The target is a DUF6950 domain-containing protein from Sphingomonas.

Target sequence: MTANPDWPDHCADRAAGHVLAASGVDVWAILDAPPPRSWRDAAALYRRHGVRSLSELVSRALGPSLSPLLARRGDIVRRGWALGICAGEVATFFGGNAVSMAEVEEAWRIDDADVIQCKLERAP

Starting minibinder: QELSLSDLDFDELERVIDRVADRWLERSERRSGMSREDLANLFFHAIFSGSNSELEREVVREARRLRQ

Computed backbone of the complex, before any changes:
Amino acid sequence: MTANPDWPDHCADRAAGHVLAASGVDVWAILDAPPPRSWRDAAALYRRHGVRSLSELVSRALGPSLSPLLARRGDIVRRGWALGICAGEVATFFGGNAVSMAEVEEAWRIDDADVIQCKLERAP
Amino acid sequence: QELSLSDLDFDELERVIDRVADRWLERSERRSGMSREDLANLFFHAIFSGSNSELEREVVREARRLRQ
Repeated sequence: MTANPDWPDHCADRAAGHVLAASGVDVWAILDAPPPRSWRDAAALYRRHGVRSLSELVSRALGPSLSPLLARRGDIVRRGWALGICAGEVATFFGGNAVSMAEVEEAWRIDDADVIQCKLERAP
Repeated sequence: QELSLSDLDFDELERVIDRVADRWLERSERRSGMSREDLANLFFHAIFSGSNSELEREVVREARRLRQ
């Protein structure tokens, strides 16, 4: 029996890297957790924050979501349990897939770090 | 309408993926060095990456069975 394999970087790591590059925001610092490396790590992260969905977790890091109809190029998007980046009429997902924005279910605006911080401070 | 992947919360997704992993192992007589937990971890990775449409459909199918 082998140990549970570590995940390679992609998925949430790639979304987090995009947010850091675009806004200066370190989402793992906001979530007070290292990037997950396995489903057990992911489960612990969900439990730590008392959230049950990807939507809730991402909103904890980036503030309230918005309709995908309002998404701009560079915004974080969600379809199912995967995160991607809006590229206009399509969204690109970090596994190399692209889908129509019509299939995207949720979006988060990527503003400057101080704007994101203001959104999070209003949550209390 | 039809159940979608997004209708599952994390706890339900976890249960369903464990069951899908069990079914896969039952079909495979030999899976040297891979436990159900290892397989479930790979399936979670695929689900969170959005990289495997067939697995997504299988997860939804199993979720439907559990709810019915």

All structures and effects on binding here are computed estimates, and none has been tested experimentally.

## Mutant 1: position 49

If Ser49 to Gly goes ahead, the starting design is predicted to remain the far better binder. The serine, in the binder's second helix, only brushes target His10, Cys11, Ala82 and Gly95, yet the mutant finds no reliable binding position. Such light contacts hardly explain this, though glycine's flexibility may unsettle the helix.

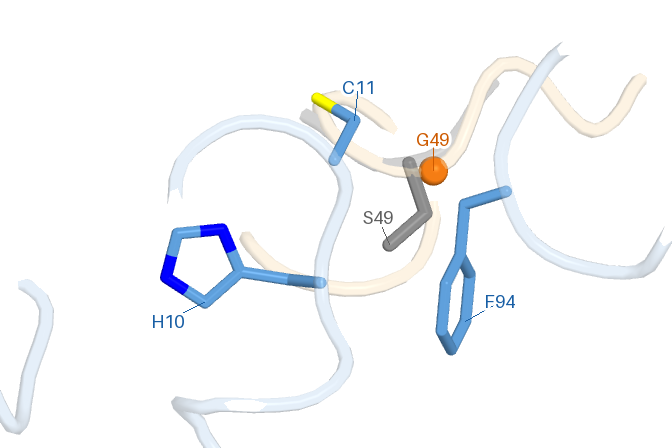
Ser49 to Gly near target His10, Cys11 and Phe94, with the old side chain in gray, the new in orange and target residues in blue. Only one of the repeated predictions is pictured each time, with dashes for its possible hydrogen bonds; the text goes by what most predictions agree on, which may be fewer bonds.

## Mutant 2: position 14

Glu14 to Lys on the target: a large predicted impairment. The first-helix glutamate rests against target Trp39, and with lysine no dependable complex forms. Reversing the charge may be unfavorable near target Arg40, although Glu14 makes no salt bridge to it.

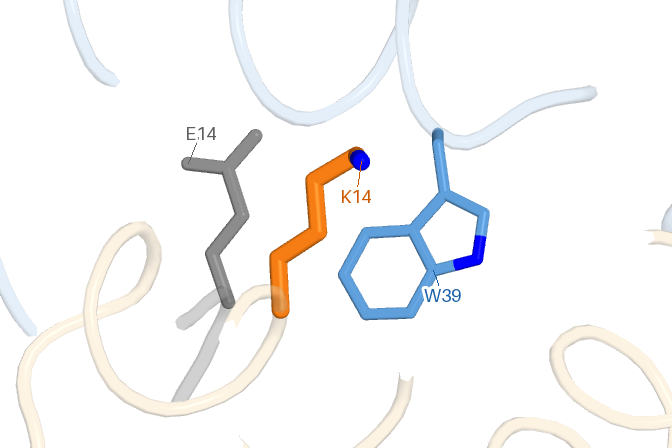
Glu14 to Lys beside target Trp39.

## Mutant 3: positions 8, 10 and 14

The predicted effect of Leu8 to Glu, Phe10 to Lys and Glu14 to Ile is greatly reduced target engagement. In the starting design, the backbone of loop residue Leu8 hydrogen-bonds to target Trp81, Phe10 lies against target Ala43, Tyr46 and Trp81, and Glu14 meets target Trp39. The mutant's placement is uncertain. A charge in Phe10's hydrophobic site is a plausible cause, but the substitutions cannot be separated.

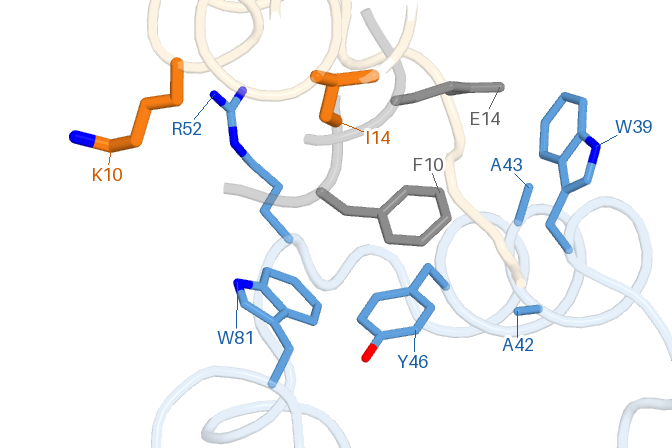
Phe10 to Lys and Glu14 to Ile, laid onto the earlier pose, near target Trp39, Ala43, Tyr46 and Trp81.

## Mutant 4: positions 4, 38 and 45

The modeled complex suggests that Ser4 to Arg, Asp38 to Gln and His45 to Tyr together tighten binding. Tyr45, in the second helix, keeps the histidine's packing against target Trp7 and Pro8, reaches target His10 and hydrogen-bonds to the backbone of target Asp9. Arg4 grazes target Glu105, while position 38 gives up a faint contact with target Pro5. Binder Ser6 settles against target Gly80 but loses its hydrogen bond to target Arg78.

The longer aromatic side chain may supply the gain, though no mutant isolates it. All three substitutions carry forward into the current lead.

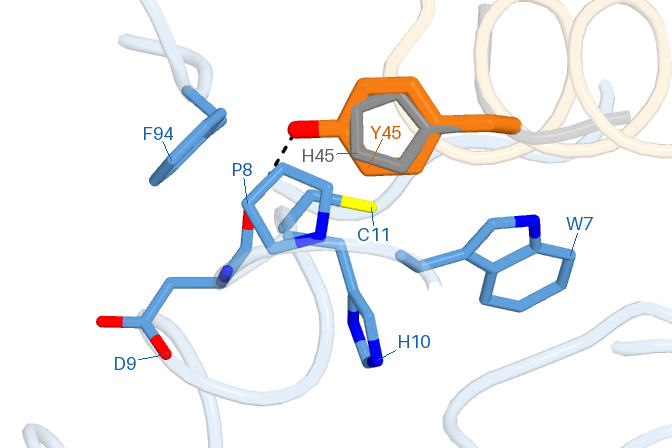
His45 to Tyr beside target Trp7, Pro8, Asp9 and His10.

## Mutant 5: positions 6, 37 and 44

With Ser6 to Phe, Glu37 to Met and Phe44 to Tyr, predicted affinity falls steeply, and the binder cannot be placed with confidence. Phenylalanine cannot make Ser6's hydrogen bond to target Glu105, and methionine cannot make Glu37's salt bridge to target Arg40. Tyrosine adds a hydroxyl where Phe44 meets target Trp7 and Trp39. Any of these could contribute.

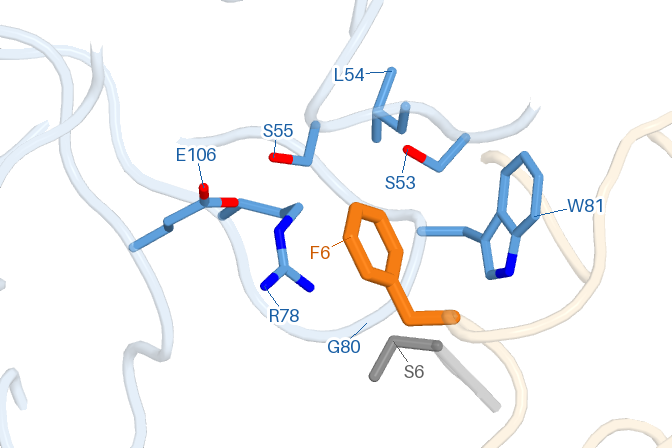
Ser6 to Phe near target Arg78, Gly80 and Trp81.

## Mutant 6: position 41

If Asn41 to Asp goes ahead, the current lead is expected to remain the better binder. This second-helix asparagine nestles against target Trp7, Ser38 and Trp39, hydrogen-bonding to Trp7 and the Trp39 backbone. Aspartate hydrogen-bonds to Trp39 and gains a salt bridge to target Arg40, but loses the packing and the bonds to Trp7. Binder Glu37 also loses hold of Trp39. The site seems to prefer a neutral amide, which can both donate and accept hydrogen bonds.

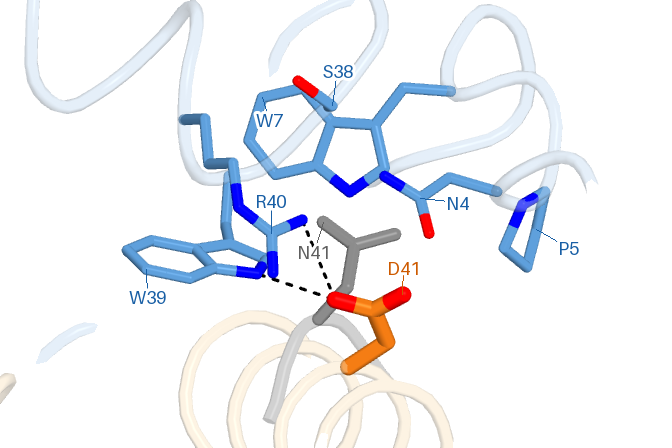
Asn41 to Asp among target Trp7, Ser38, Trp39 and Arg40.

## Mutant 7: position 49

Ser49 to Ala on the target: a probable impairment, by prediction. Alanine still brushes target Cys11 and Ala82, but no longer His10 or Phe94. Farther back along the helix, binder Glu37 lets go of target Trp39, and binder Asn41 of target Ser38. A small change in how the helix sits may therefore matter more than the missing hydroxyl.

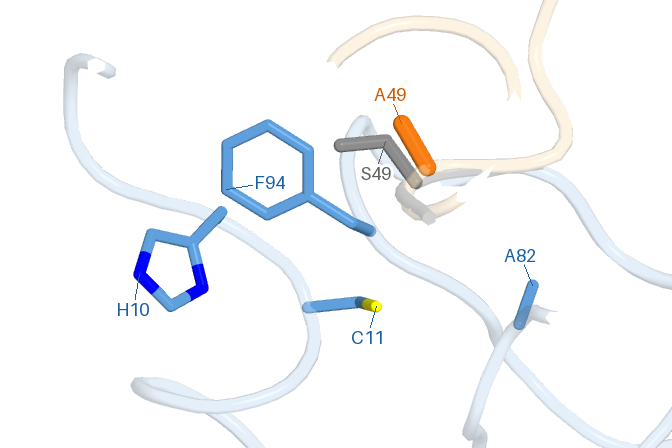
Ser49 to Ala near target His10, Cys11, Ala82 and Phe94.

## Mutant 8: positions 10, 13 and 47

The computed effect of Phe10 to Asp, Leu13 to Met and Ile47 to Lys is far weaker engagement than the current lead's, with no trustworthy pose. All three original side chains press on target Trp81, from the first and second helices. Two become charged, which probably suits this nonpolar cluster poorly, though their separate costs are unknown.

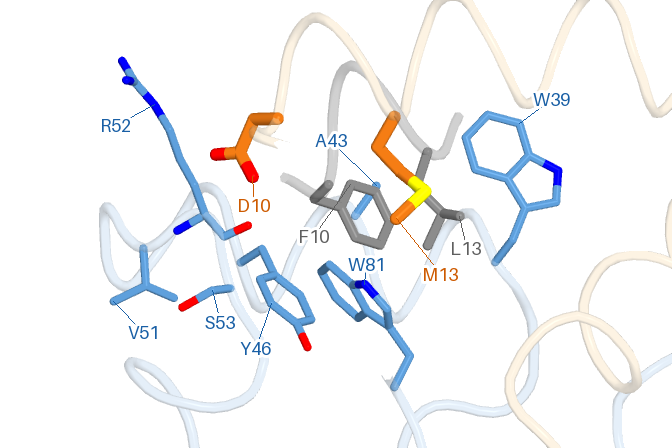
Phe10 to Asp and Leu13 to Met, laid onto the earlier pose, near target Ala43, Tyr46 and Trp81.

## Mutant 9: position 40

The modeled complex suggests that Ala40 to Met strengthens binding. Alanine makes no lasting target contact from the second helix, whereas methionine reaches target Trp39, and its flexible, nonpolar chain likely fits well against the ring. Binder Glu37 and Phe48 gain packing against target Arg40 and Ala42, respectively, and binder Ser49 forms a backbone hydrogen bond with target Gly95. Although binder Asn41 loses its hydrogen bonds to target Trp7, this mutant becomes the current lead.

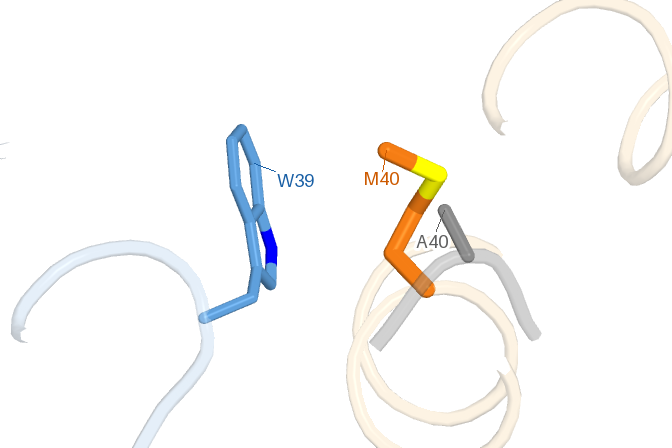
Ala40 to Met beside target Trp39.

## Mutant 10: position 9

With Asp9 to Thr, predicted affinity holds about steady. This loop position still lies against target Arg52 but loses its salt bridge, and the backbone bonds from binder Leu8 to target Trp81 and from binder Ser49 to target Gly95 also go. The salt bridge appears dispensable, perhaps because water competes for it. The current lead keeps Asp9.

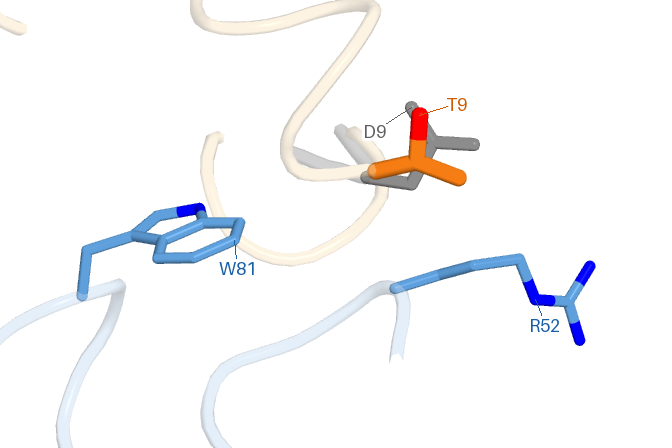
Asp9 to Thr near target Arg52 and Trp81.

## Mutant 11: positions 6, 10 and 48

If Ser6 to Pro, Phe10 to Tyr and Phe48 to Gln go ahead, the current lead is predicted to bind far better than the mutant, which has no credible docked position. Proline removes the hydroxyl that bonds to target Glu105, and tyrosine adds one to Phe10's hydrophobic site. Glutamine replaces a ring that bridges target Trp7, Ala42 and Trp81. Each is a plausible liability.

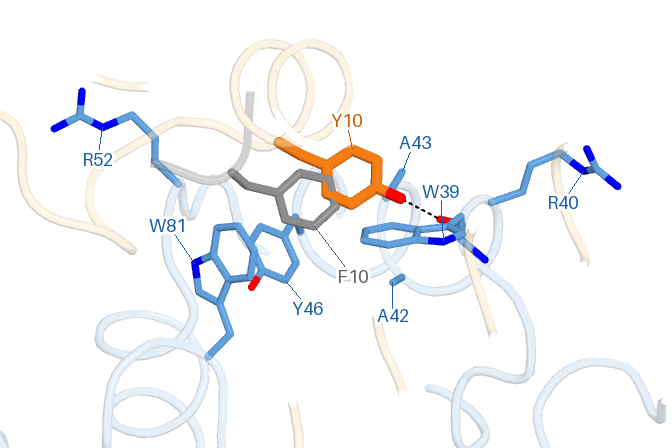
Phe10 to Tyr near target Ala43, Tyr46, Arg52 and Trp81.

## Mutant 12: position 49

Ser49 to Ala on the target, now alongside Met40: a predicted wash. The backbone hydrogen bond to target Gly95 gives way to glancing contacts with target Cys11, Ala82, Phe93, Gly95 and Asn97. This time binder Glu37 keeps its contacts, so Met40 may steady the helix enough to tolerate alanine. The current lead retains Ser49.

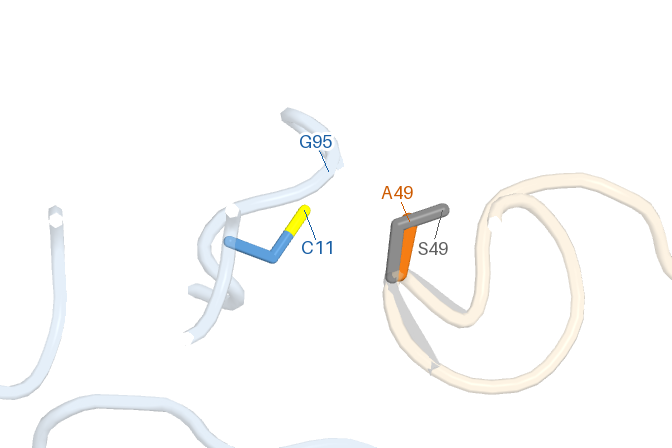
Ser49 to Ala near target Cys11 and Gly95.

## Mutant 13: positions 37, 47 and 49

The predicted effect of Glu37 to Val, Ile47 to Val and Ser49 to Phe is sharply reduced engagement, and no convincing complex emerges. Val37 cannot pair with target Arg40, Val47 offers less surface to target Trp81, and Phe49 may crowd the space near target Gly95. Valines also favor helices only weakly, so the cause remains ambiguous.

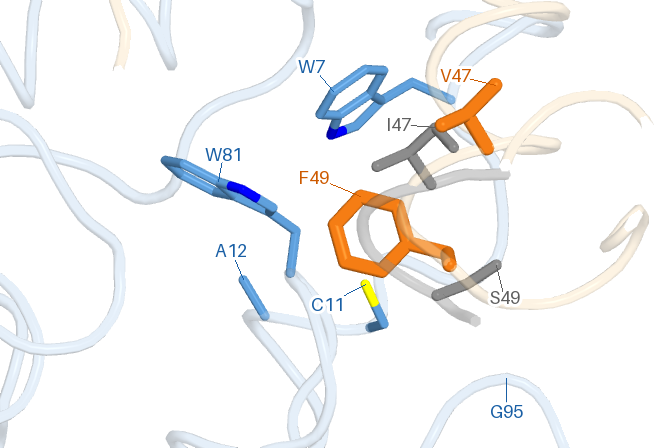
Ser49 to Phe and Ile47 to Val, laid onto the earlier pose, near target Cys11, Trp81 and Gly95.

## Mutant 14: positions 13, 37 and 48

Modeling suggests that Leu13 to His, Glu37 to Arg and Phe48 to Met greatly loosen binding, leaving the pose unresolved. Arg37 would put a positive charge opposite target Arg40, the glutamate's partner. Meanwhile, target Trp81 loses both a nonpolar leucine and an aromatic neighbor. Repulsion and poorer packing may both play a part.

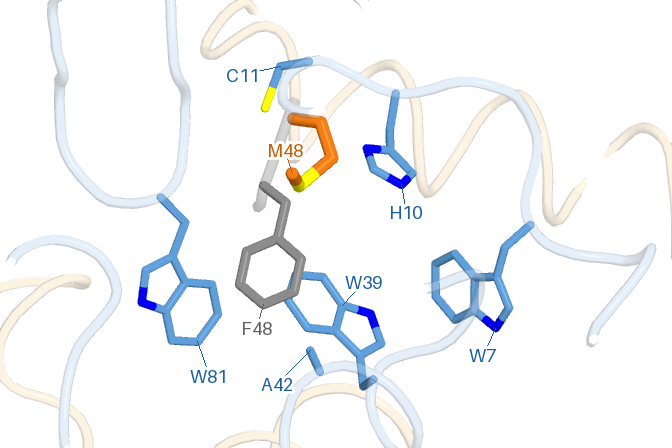
Phe48 to Met near target Trp7, Ala42 and Trp81.

## Mutant 15: positions 9, 38 and 44

With Asp9 to Asn, Gln38 to Ala and Phe44 to Val, expected affinity drops heavily, and the binder has no well-defined position. In the current lead, Gln38 rests on target Asp6, and Phe44 spans target Trp7 and Trp39. Since mutant 10 tolerates losing Asp9's charge, suspicion falls on the two shortened side chains.

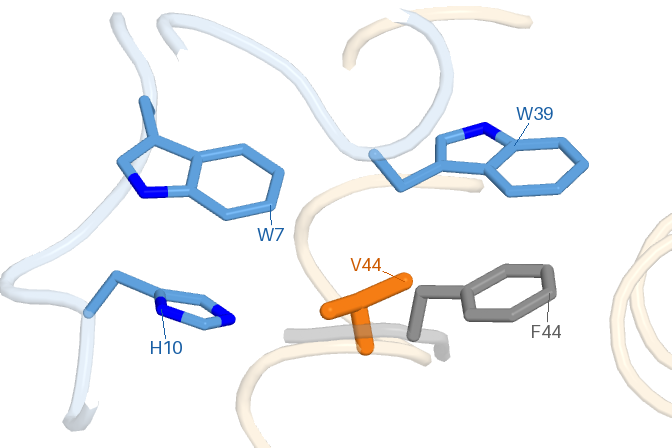
Phe44 to Val near target Trp7, His10 and Trp39.

## Mutant 16: position 44

If Phe44 to Ile goes ahead, the current lead is predicted to stay far ahead as a binder. Isoleucine still touches target Trp7 and Trp39, but the binder shifts. Its Phe10 gains contact with target Trp39 and Ala42, and its Tyr45 with target Phe94, while its Glu37 loses the hydrogen bond to Trp39 and its packing against Trp39 and Arg40. Hydrophobicity alone seems insufficient here, and the flat phenyl ring probably sets how the helix sits.

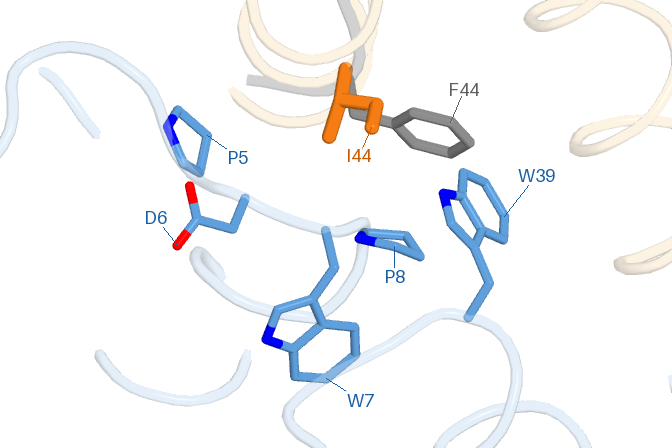
Phe44 to Ile near target Trp7 and Trp39, with the old binder laid onto the new pose.

## What the predictions favor

The best design is mutant 9, which combines Ser4 to Arg, Asp38 to Gln, Ala40 to Met and His45 to Tyr. It is predicted to bind far better than the starting design, with a confidently modeled interface.

Final sequence: QELRLSDLDFDELERVIDRVADRWLERSERRSGMSREQLMNLFFYAIFSGSNSELEREVVREARRLRQ

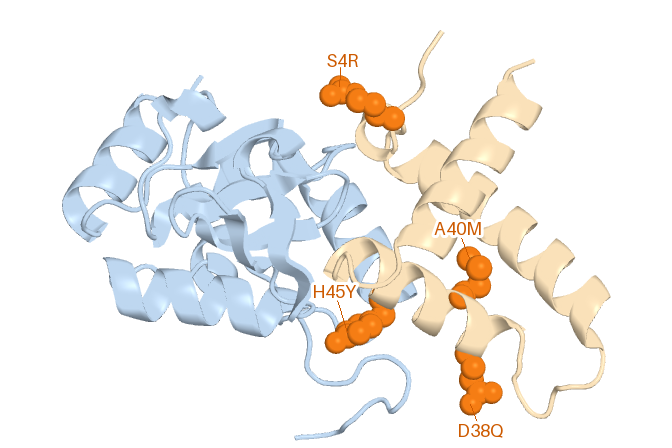
The final complex, with the target in pale blue, the binder in pale orange and side chains that differ from the start as orange spheres.

The predictions favor nonpolar coverage of the target's Trp7, Trp39 and Trp81. On the binder, single substitutions support phenylalanine at 44, against Trp7 and Trp39, and methionine at 40, against Trp39. Phe10, Leu13, Ile47 and Phe48 surround Trp81, and Tyr45 covers Trp7 and Pro8, though the evidence for these comes only from combined substitutions.

Among the binder's polar positions, the models prefer asparagine over aspartate at 41 and glutamate over lysine at 14. Glu37 facing target Arg40 and Ser6 facing target Glu105 look worth keeping, though neither is changed alone. Position 9 tolerates threonine, and position 49 suits serine or, in the final design, alanine. The changes to avoid are glycine at 49, a branched aliphatic side chain at 44 and, less certainly, charges in the cluster around target Trp81.